# Editing a Minibinder for UPF0235 Protein DEP78_08920

The target is UPF0235 protein DEP78_08920, from Verrucomicrobiae.

Target sequence: MVEVSQRKCLGSHREGVWMRLRVQPNARRDEWVGPQGDCIKIRIAAPPVDAAANQRLLSFLSKRLRRSKSTLQITRGHTSREKTVLLKGCSLSDLPESLRSQG

Starting binder sequence: MSIMERFKKRYEKLSEEDKRKLKKAAREKNEELDEKAINEGLNKMSVKEQNEIMAEVAKKYLRKNGLEKKIEEIKKEFGEPGIGFFLAYVYAEQ

Folding the sequences together gives this model.
């Protein structure tokens, strides 16, 4: 049996929730675009090559998700536009309802 | 000319062999940075410290992949942090 794709943009983790992101760099402003396929698309007003871009991303997510920046960790893709961020110390129910839909 | 356009022009001048080695070094650098984020709290360090670590890890994998002569060339053109930035460009464009 061939399964339809079930790649998710977020899910449970032992320490919290993981989020798969696609980062669009060099944007005019930081922006939460939302789920697109198996990633949450985020625009960041910075080039994608500098650690400042990653710090800007984490600061943006901290404000958007109302979570301390210290609970957010990039676990994969530090220099990639596709990143995984771990949200420590929370569950899927702590996130906006629009983000909980998986498909 | 933007820094990204300068990176692109520098990359496009490389031989196909050097491009292959550089892509491998960039991937290995990213993998080590991901491990450092998990094991050493890279995300909690200052931007300056993170960029310095990126440059050191970039030099490590440039040497490992036979590109040690490129280190001084890249540094001269883009500065010390530019070594890490250039490899990040190479990886992100894959």
């Amino acid at each position: 049996m061939v399964e339809v794709s079930q790649r998710k943009c977020l899910g449970s983790h032992r320490e919290g929730v993981w989020m798969r992101l696609r980062v669009q760099p060099n944007a005019r402003r930081d922006e939460w675009v939302g789920p697109q396929g198996d990633c949450i698309k985020i625009r960041i007003a910075a080039p994608p090559v500098d650690a400042a871009a990653n710090q800007r991303l984490l600061s943006f997510l901290s404000k958007r998700l109302r979570r301390s920046k210290s609970t957010l960790q990039i676990t994969r893709g530090h220099t990639s536009r596709e990143k995984t961020v771990l949200l420590k110390g929370c569950s899927l129910s702590d996130l906006p309802e629009s983000l909980r839909s998986q498909g | 000319m933007s820094i990204m356009e300068r990176f692109k022009k520098r990359y496009e001048k490389l031989s196909e062999e050097d491009k292959r080695k550089l892509k491998k070094a960039a991937r290995e650098k990213n993998e080590e940075l991901d491990e450092k984020a998990i094991n050493e709290g890279l995300n909690k360090m200052s931007v300056k410290e993170q960029n310095e670590i990126m440059a050191e890890v970039a030099k490590k994998y440039l040497r490992k992949n036979g590109l040690e002569k490129k280190i001084e060339e890249i540094k001269k053109e883009f500065g010390e942090p530019g070594i890490g930035f250039f490899l990040a460009y190479v990886y992100a464009e894959q």

Both the structures and the effects on binding described here are computed estimates, and no experiment has tested them.

## F85W

What happens when Phe85, in the binder's helix 5, becomes the larger aromatic Trp? In the starting design, which is the first reference, Phe85 packs against the target's Val49 and Asp50.

The variant is a poorer predicted binder, so Phe85 stays. The model does not settle on a placement for the new complex, which leaves no new contacts to read. Trp is the bulkier ring, and it may simply be too large for this spot.

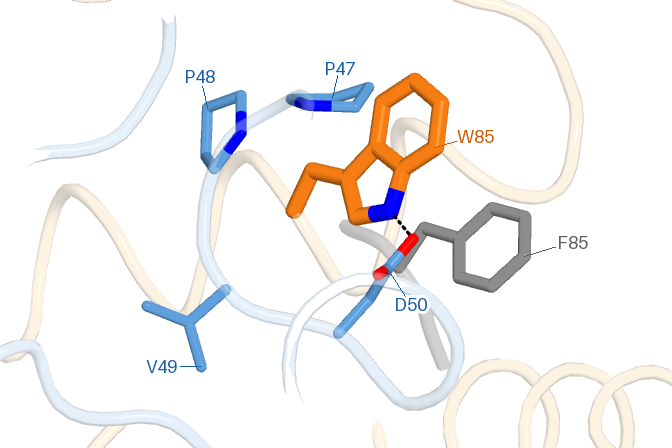
F85W in close-up, with the old side chain gray, the new one orange, and the target's Pro47, Pro48, Val49 and Asp50 blue. These views use one predicted model apiece and draw its polar contacts as dashes; the description keeps to bonds found in a majority of the models.

## L33N and N43W

Can the binder trade a greasy residue for a polar one at 33, and the reverse at 43? Leu33, in helix 2, packs on the target's His78. Asn43, in the loop that follows, packs on Leu58, and its side chain hydrogen-bonds to the backbone of Ile74. Asn43's own backbone also bonds to Gln55.

Predicted binding is reduced, and the reference is kept. No reliable arrangement emerges for the pair. Trp cannot replace Asn's amide, so the side-chain bond to Ile74 is probably lost, though the two replacements cannot be judged separately.

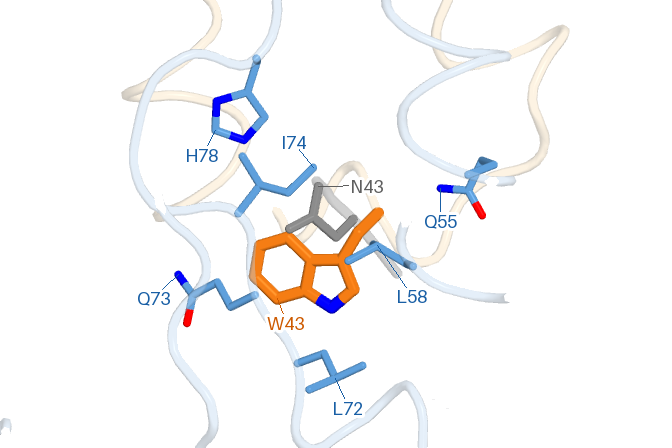
N43W in close-up, with the target's Gln55, Leu58, Leu72, Gln73, Ile74 and His78.

## D34Y

Does a large aromatic suit position 34 better than a small acid? Asp34, in helix 2, packs on the target's Arg76 and Gly77, and its side chain hydrogen-bonds to the backbone of Gly77 and His78.

The variant is expected to be a weaker binder, and Asp34 remains. How Tyr34 would sit is left uncertain by the model. A plausible cost is the loss of a negative charge close to the positively charged Arg76.

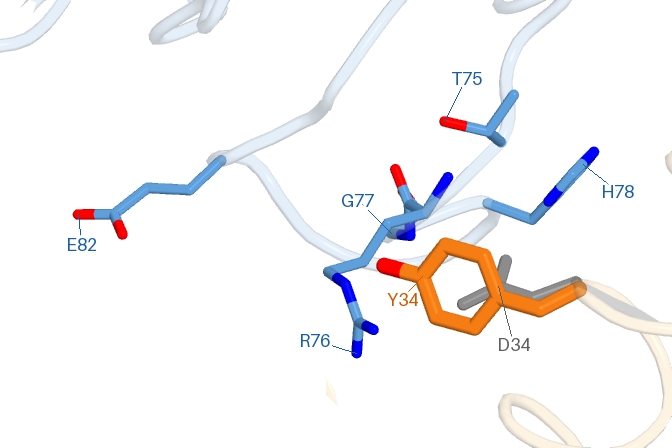
D34Y in close-up, the variant laid onto the earlier design's pose, with the target's Thr75, Arg76, Gly77, His78 and Glu82.

## M4L

Is one greasy side chain as good as another at position 4? Met4, in helix 1, packs on the target's Pro48 and Val49, and Leu is also hydrophobic.

This is a poorer predicted binder than the reference, which keeps Met4. The modelled complex is too uncertain to show where Leu4 goes. With hydrophobicity retained, the contacts offer no clear explanation.

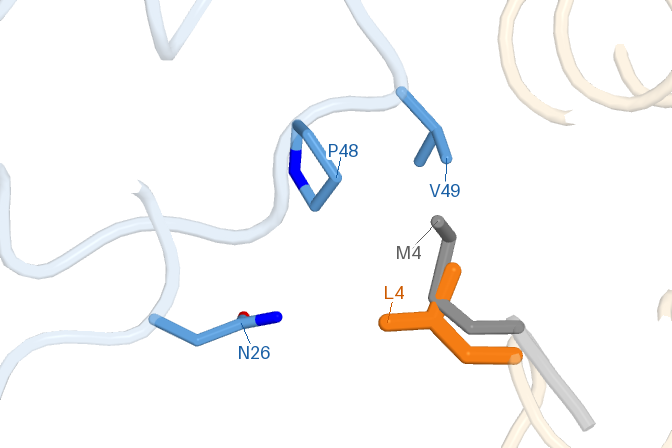
M4L in close-up, with the target's Asn26, Pro48 and Val49.

## F85Y and A88G

What if Phe85 gains a hydroxyl while Ala88, one turn along helix 5, loses its side chain? Phe85 packs on the target's Val49 and Asp50; Ala88 packs on Val49 and Thr79.

The variant is a better predicted binder and becomes the new reference, with Tyr85 and Gly88 carried forward. Tyr85 now packs on Pro48, Val49, Asp50 and Thr79, and its side chain hydrogen-bonds to the backbone of Asp50. Gly88 makes only slight contact with Thr79. Nearby, Ile3 takes over from Met4 on Pro48 and Val49, and Lys29 bonds to Thr79, while Asn30 loses its bond to the backbone of His78. Tyr's added polar group probably helps, but the two replacements came together, so neither can claim the gain.

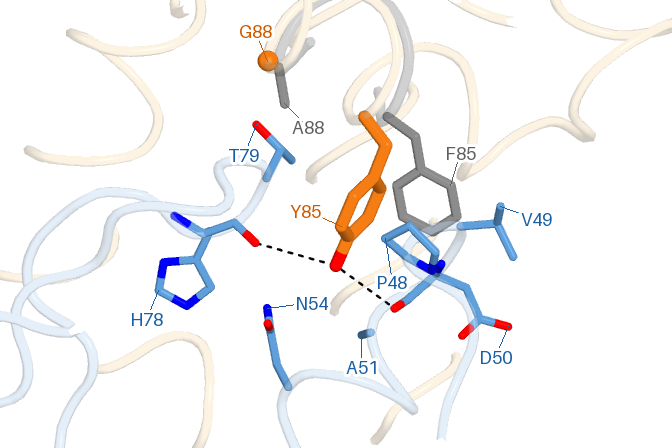
F85Y and A88G in close-up, the old binder laid onto the new pose, with the target's Pro48, Val49, Asp50, Ala51, Asn54, His78 and Thr79.

## L33I and N43L

Would two aliphatic side chains serve at 33 and 43? In the current reference, Leu33 only grazes the target's Thr79. Asn43 packs on Leu58, its side chain bonds to the backbone of Leu72 and Ile74, and its own backbone bonds to Gln55.

Predicted binding is greatly reduced, so both original residues stay. The model offers no dependable placement. Leu43 has no polar group with which to replace Asn's side-chain bonds, a likely handicap, although L33I may also contribute.

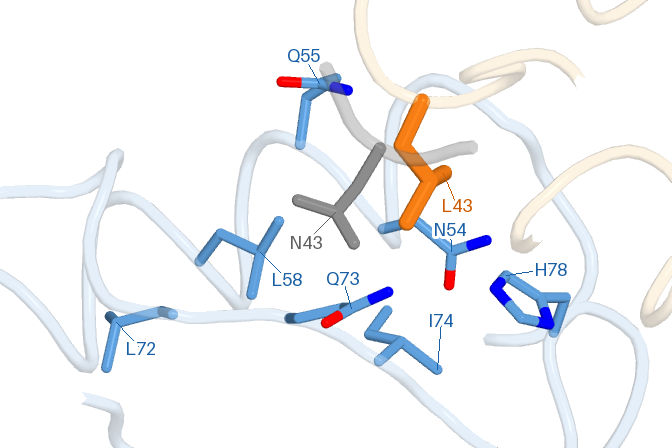
N43L in close-up, with the target's Asn54, Gln55, Leu58, Leu72, Gln73, Ile74 and His78.

## N51Y and G88H

Is there room for two larger rings, one in helix 3 and one in helix 5? Asn51 packs on the target's Asp50 and hydrogen-bonds through its side chain to the backbone of Ala51. Gly88 lies lightly against Thr79.

The variant is a much poorer predicted binder, and the reference is unchanged. Its position on the target cannot be read with any confidence. Both newcomers are far bulkier than what they replace, so crowding is a reasonable suspicion, but the pair does not show which one matters more.

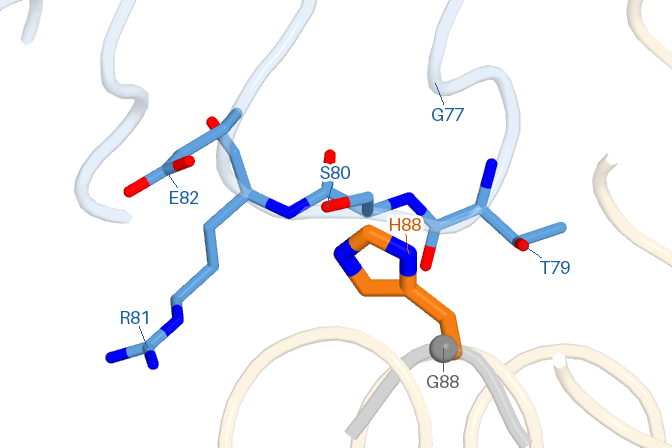
G88H in close-up, the variant laid onto the earlier design's pose, with the target's Gly77, Thr79, Ser80, Arg81 and Glu82.

## M4V and D34E

Can position 4 shrink while the acid at 34 grows longer? Met4 now makes only a glancing contact with the target's Arg81. Asp34 packs on Arg76, forms a salt bridge with it, and hydrogen-bonds through its side chain to the backbone of Gly77.

The variant is expected to be a weaker binder, and neither replacement is kept. No firm pose is available. Glu preserves the negative charge, so its extra length may be what fits poorly, but M4V clouds the comparison.

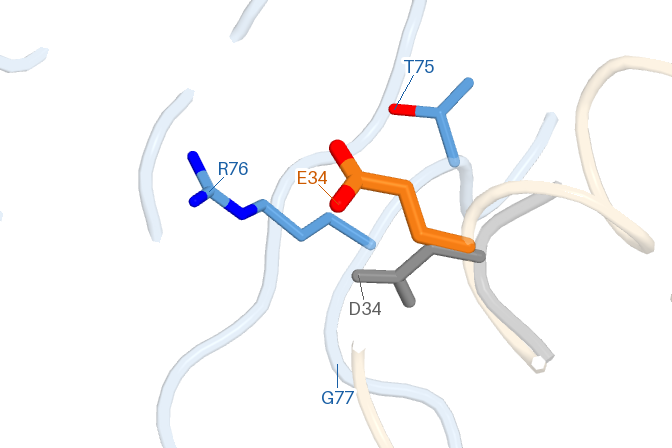
D34E in close-up, with the target's Thr75, Arg76 and Gly77.

## V47Y and G88A

What does a big aromatic do in helix 3 when Gly88 also regains a methyl group? Val47 packs on two small target residues, Ala51 and Ala52, and Gly88 touches Thr79 only lightly.

Predicted binding falls sharply, and the reference keeps Val47 and Gly88. The model leaves the new arrangement unresolved. Tyr is much larger than Val and may be too big for the space beside those alanines; the share owed to G88A is unknown.

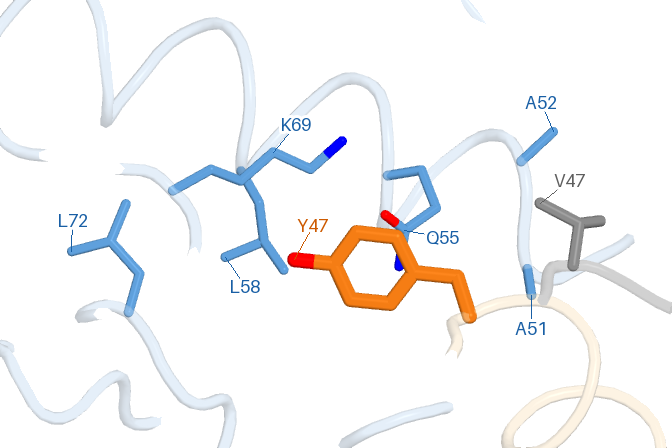
V47Y in close-up, the variant laid onto the earlier design's pose, with the target's Ala51, Ala52, Gln55, Leu58, Lys69 and Leu72.

## N51I and Y85E

What if Asn51 turns greasy and Tyr85 turns acidic? Asn51 packs on the target's Asp50, and its side chain bonds to the backbone of Ala51. Tyr85 packs on Pro48, Val49, Asp50 and Thr79, with a side-chain bond to the backbone of Asp50.

This variant is a poorer predicted binder, so both residues remain. Where the new side chains would rest is not clear from the model. Glu85 would bring a negative charge near the negatively charged Asp50, a probable drawback, while Ile51 loses the means to hydrogen-bond through its side chain.

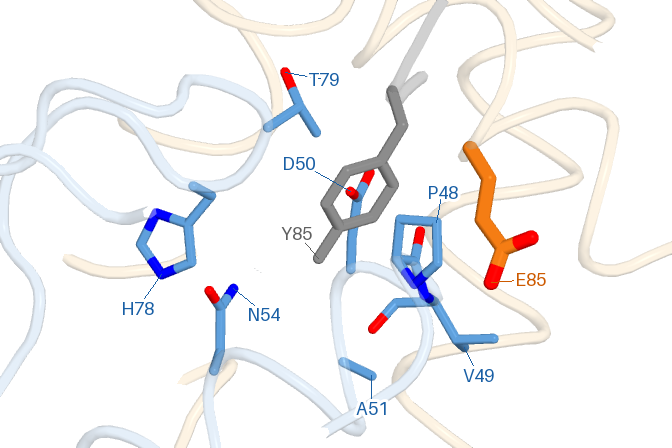
Y85E in close-up, with the target's Pro48, Val49, Asp50, Ala51, Asn54, His78 and Thr79.

## F7L and E93D

Do two conservative replacements at the edges matter? Phe7, in helix 1, brushes the target's Pro48, and Glu93, in helix 5, lightly meets Arg81. Leu keeps position 7 hydrophobic, and Asp keeps position 93 negative.

Predicted binding is reduced, and the reference stands. The modelled complex is not trustworthy enough to reveal new contacts, and the slight old ones do not explain the loss.

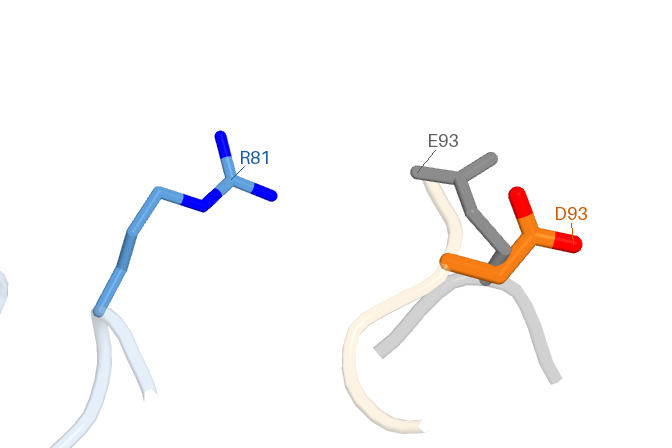
E93D in close-up, the variant laid onto the earlier design's pose, with the target's Arg81.

## D34Y, with Tyr85 and Gly88 in place

Does Tyr at 34 fare differently now that helix 5 has changed? Asp34 packs on the target's Arg76, forms a salt bridge with it, and bonds through its side chain to the backbone of Gly77.

The variant is a much poorer predicted binder, so Asp34 stays again. Its pose remains undetermined. Tyr is uncharged and cannot supply the salt bridge, which fits the idea that Arg76 needs an acid nearby.

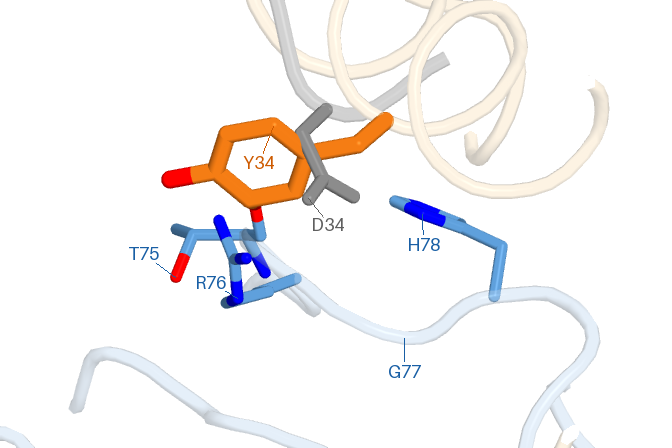
D34Y in close-up, with the target's Thr75, Arg76, Gly77 and His78.

## N30D

What does a negative charge do at position 30, one turn before Asp34 in helix 2? Asn30 has only marginal contact with the target's Thr79.

The variant is a better predicted binder and becomes the reference, now carrying Asp30, Tyr85 and Gly88. Asp30 hydrogen-bonds to Thr79. That bond is the likeliest visible reason, and since this is a single replacement, the gain belongs to it.

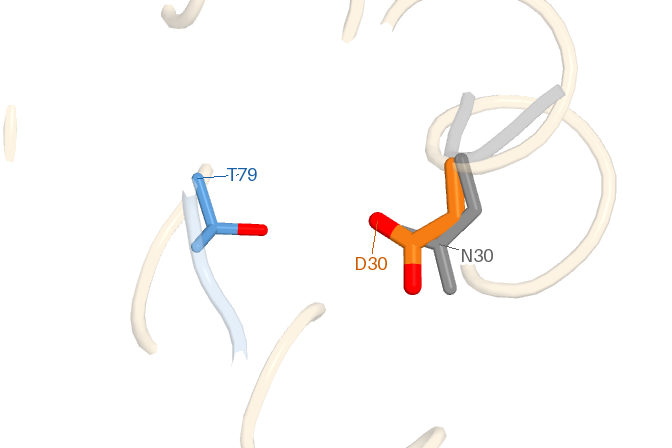
N30D in close-up, with the target's Thr79.

## L33F and L42Q

Can Phe at 33 and a polar Gln at 42 grip the target better? Leu33 barely reaches Thr79, while Leu42, in the loop after helix 2, packs on His78.

The variant is a poorer predicted binder, and both leucines stay. This time there are contacts to compare. Phe33 packs on His78; Gln42 packs on Gln73 and Ile74 and bonds to His78 and the backbone of Ile74. Yet Asp34 exchanges its salt bridge with Arg76 for bonds to His78, and the bond from Ala37's backbone to Gln73 disappears. Losing the salt bridge may outweigh the new contacts.

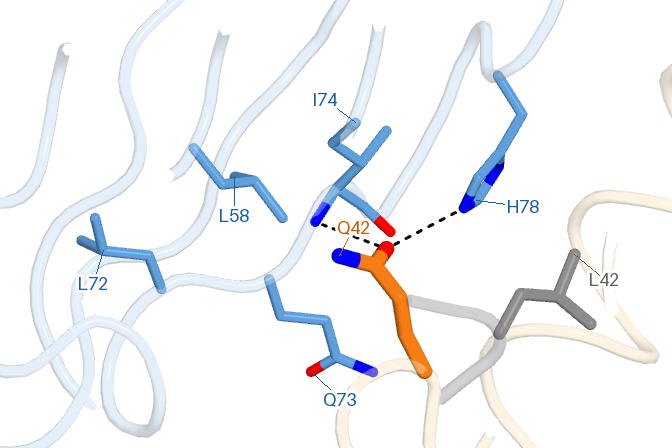
L42Q in close-up, with the target's Leu58, Leu72, Gln73, Ile74 and His78.

## D34E

Tested alone, is the longer acid acceptable at 34? Asp34 packs on the target's Arg76, pairs with it in a salt bridge, and bonds through its side chain to the backbone of Gly77.

Predicted binding is reduced, so Asp34 remains. Glu34 keeps the packing and the salt bridge but loses the bond to Gly77. Asn43 also shifts its contacts, giving up Gln55, Leu58 and Leu72 for Gln73, Ile74 and His78. Charge alone therefore seems insufficient here; the acid's length probably matters too.

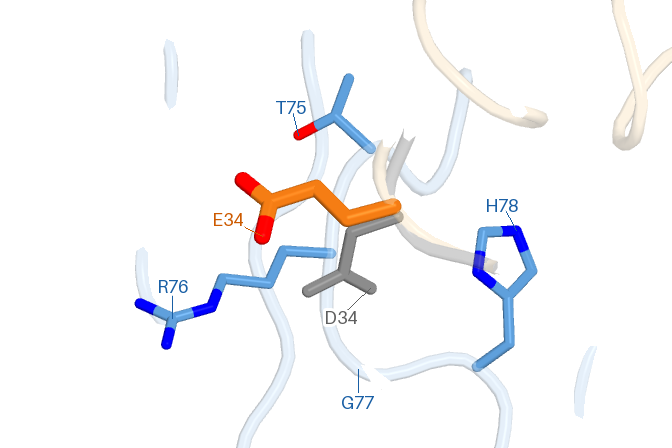
D34E in close-up, with the target's Thr75, Arg76, Gly77 and His78.

## L42G and P81G

What if two positions are stripped to Gly? Leu42 packs on the target's His78, and Pro81, in helix 5, packs on Asp50.

The variant is a far poorer predicted binder, and the reference is retained. The binder shifts on the target: Gly42 skims Lys69 and Ser70, and Gly81 just meets Val49. Ile38 gains His78, but the backbone bonds from Ala37 to Gln73 and from Asn43 to Gln55 are gone. Gly has no side chain to pack with, which probably loosens the fit, though the pair cannot be divided.

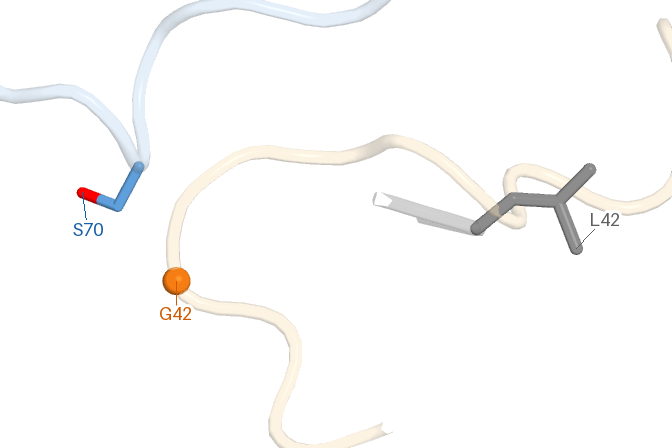
L42G in close-up, the old binder laid onto the new pose, with the target's Ser70.

## Y85L and Y89R

Does Tyr85 need to be aromatic, and can its neighbor Tyr89 carry a positive charge? Tyr85 packs on the target's Pro48, Val49, Asp50 and Thr79 and bonds through its side chain to the backbone of Asp50. Tyr89 has no lasting target contact.

The variant is expected to be a much weaker binder, so both tyrosines stay. No convincing pose accompanies it. Leu85 cannot make Tyr's side-chain hydrogen bond, a likely part of the loss, but Y89R may add to it.

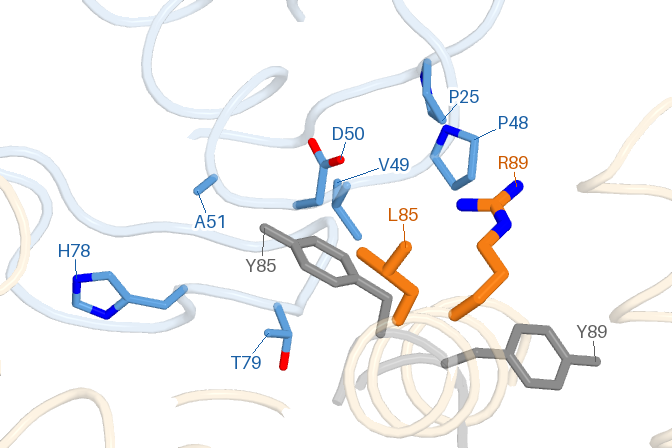
Y85L and Y89R in close-up, with the target's Pro25, Pro48, Val49, Asp50, Ala51, His78 and Thr79.

## D34Y and M54F

With Asp30 present, what happens when Tyr is placed at 34 and Phe replaces Met54 in helix 3? Asp34 has its salt bridge and packing on the target's Arg76 and its bond to the backbone of Gly77. Met54 packs on Ala51 and Thr79.

This variant is a far better predicted binder, and both replacements are carried forward. Tyr34 packs on Thr75 and Arg76, and Phe54 packs on Ala51, His78 and Thr79. Asp30 now packs on Arg76, forms the salt bridge, and bonds to the backbone of Gly77. Asp30 thus appears to take over the acid's role, freeing position 34 for a ring. How much Phe54 contributes is not isolated.

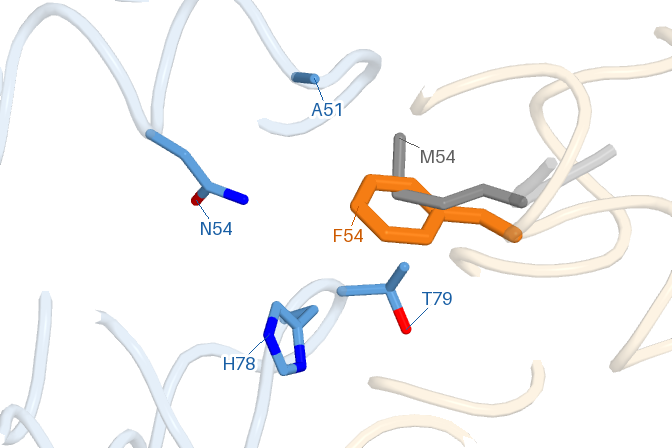
M54F in close-up, with the target's Ala51, Asn54, His78 and Thr79.

## The final design

The last variant is the overall best, predicted to bind far better than the starting design. It carries N30D, D34Y, M54F, F85Y and A88G, and its modelled interface is confident.

Final binder sequence: MSIMERFKKRYEKLSEEDKRKLKKAAREKDEELYEKAINEGLNKMSVKEQNEIFAEVAKKYLRKNGLEKKIEEIKKEFGEPGIGYFLGYVYAEQ

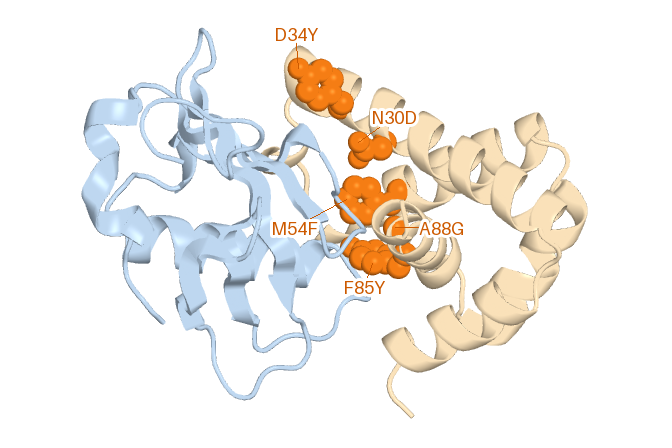
The whole final complex, with the target pale blue, the binder pale orange, and the side chains that differ from the start shown as orange spheres.

## What this target wants from a binder

The predictions favor an acid facing Arg76. In the final design Asp30 fills that role, with Glu31 adding a second salt bridge. Without an acid at 30, Tyr34 fares poorly; with Asp30 and Phe54 present, it does well. Glu34 loses out whenever it is tried, so matching the charge without the right length is a poor bet.

Around Pro48, Val49, Asp50 and Thr79, the predictions favor Tyr at 85, which combines a ring with a hydrogen-bonding group. Trp, Glu and Leu all fare worse there, though only Trp was tested alone. Gly88 came in with Tyr85, and His or Ala in its place accompanies large losses, always alongside another replacement.

The surface formed by Ala51, His78 and Thr79 seems to accept Phe54, while the neighboring Val47 is best left modest in size. Leu33 and Leu42 supply greasy contact with His78, and no replacement tried at either helps. Asn at 43 and 51 offers side-chain hydrogen bonds to the target's backbone, and the greasy or bulky substitutes tested there all come with poorer predictions. Those trials changed two residues at once, so these lessons are tentative.

Finally, a longer list of contacts does not guarantee a better prediction, and a residue's value depends on its neighbors: the same Tyr34 goes with both losses and the largest gain.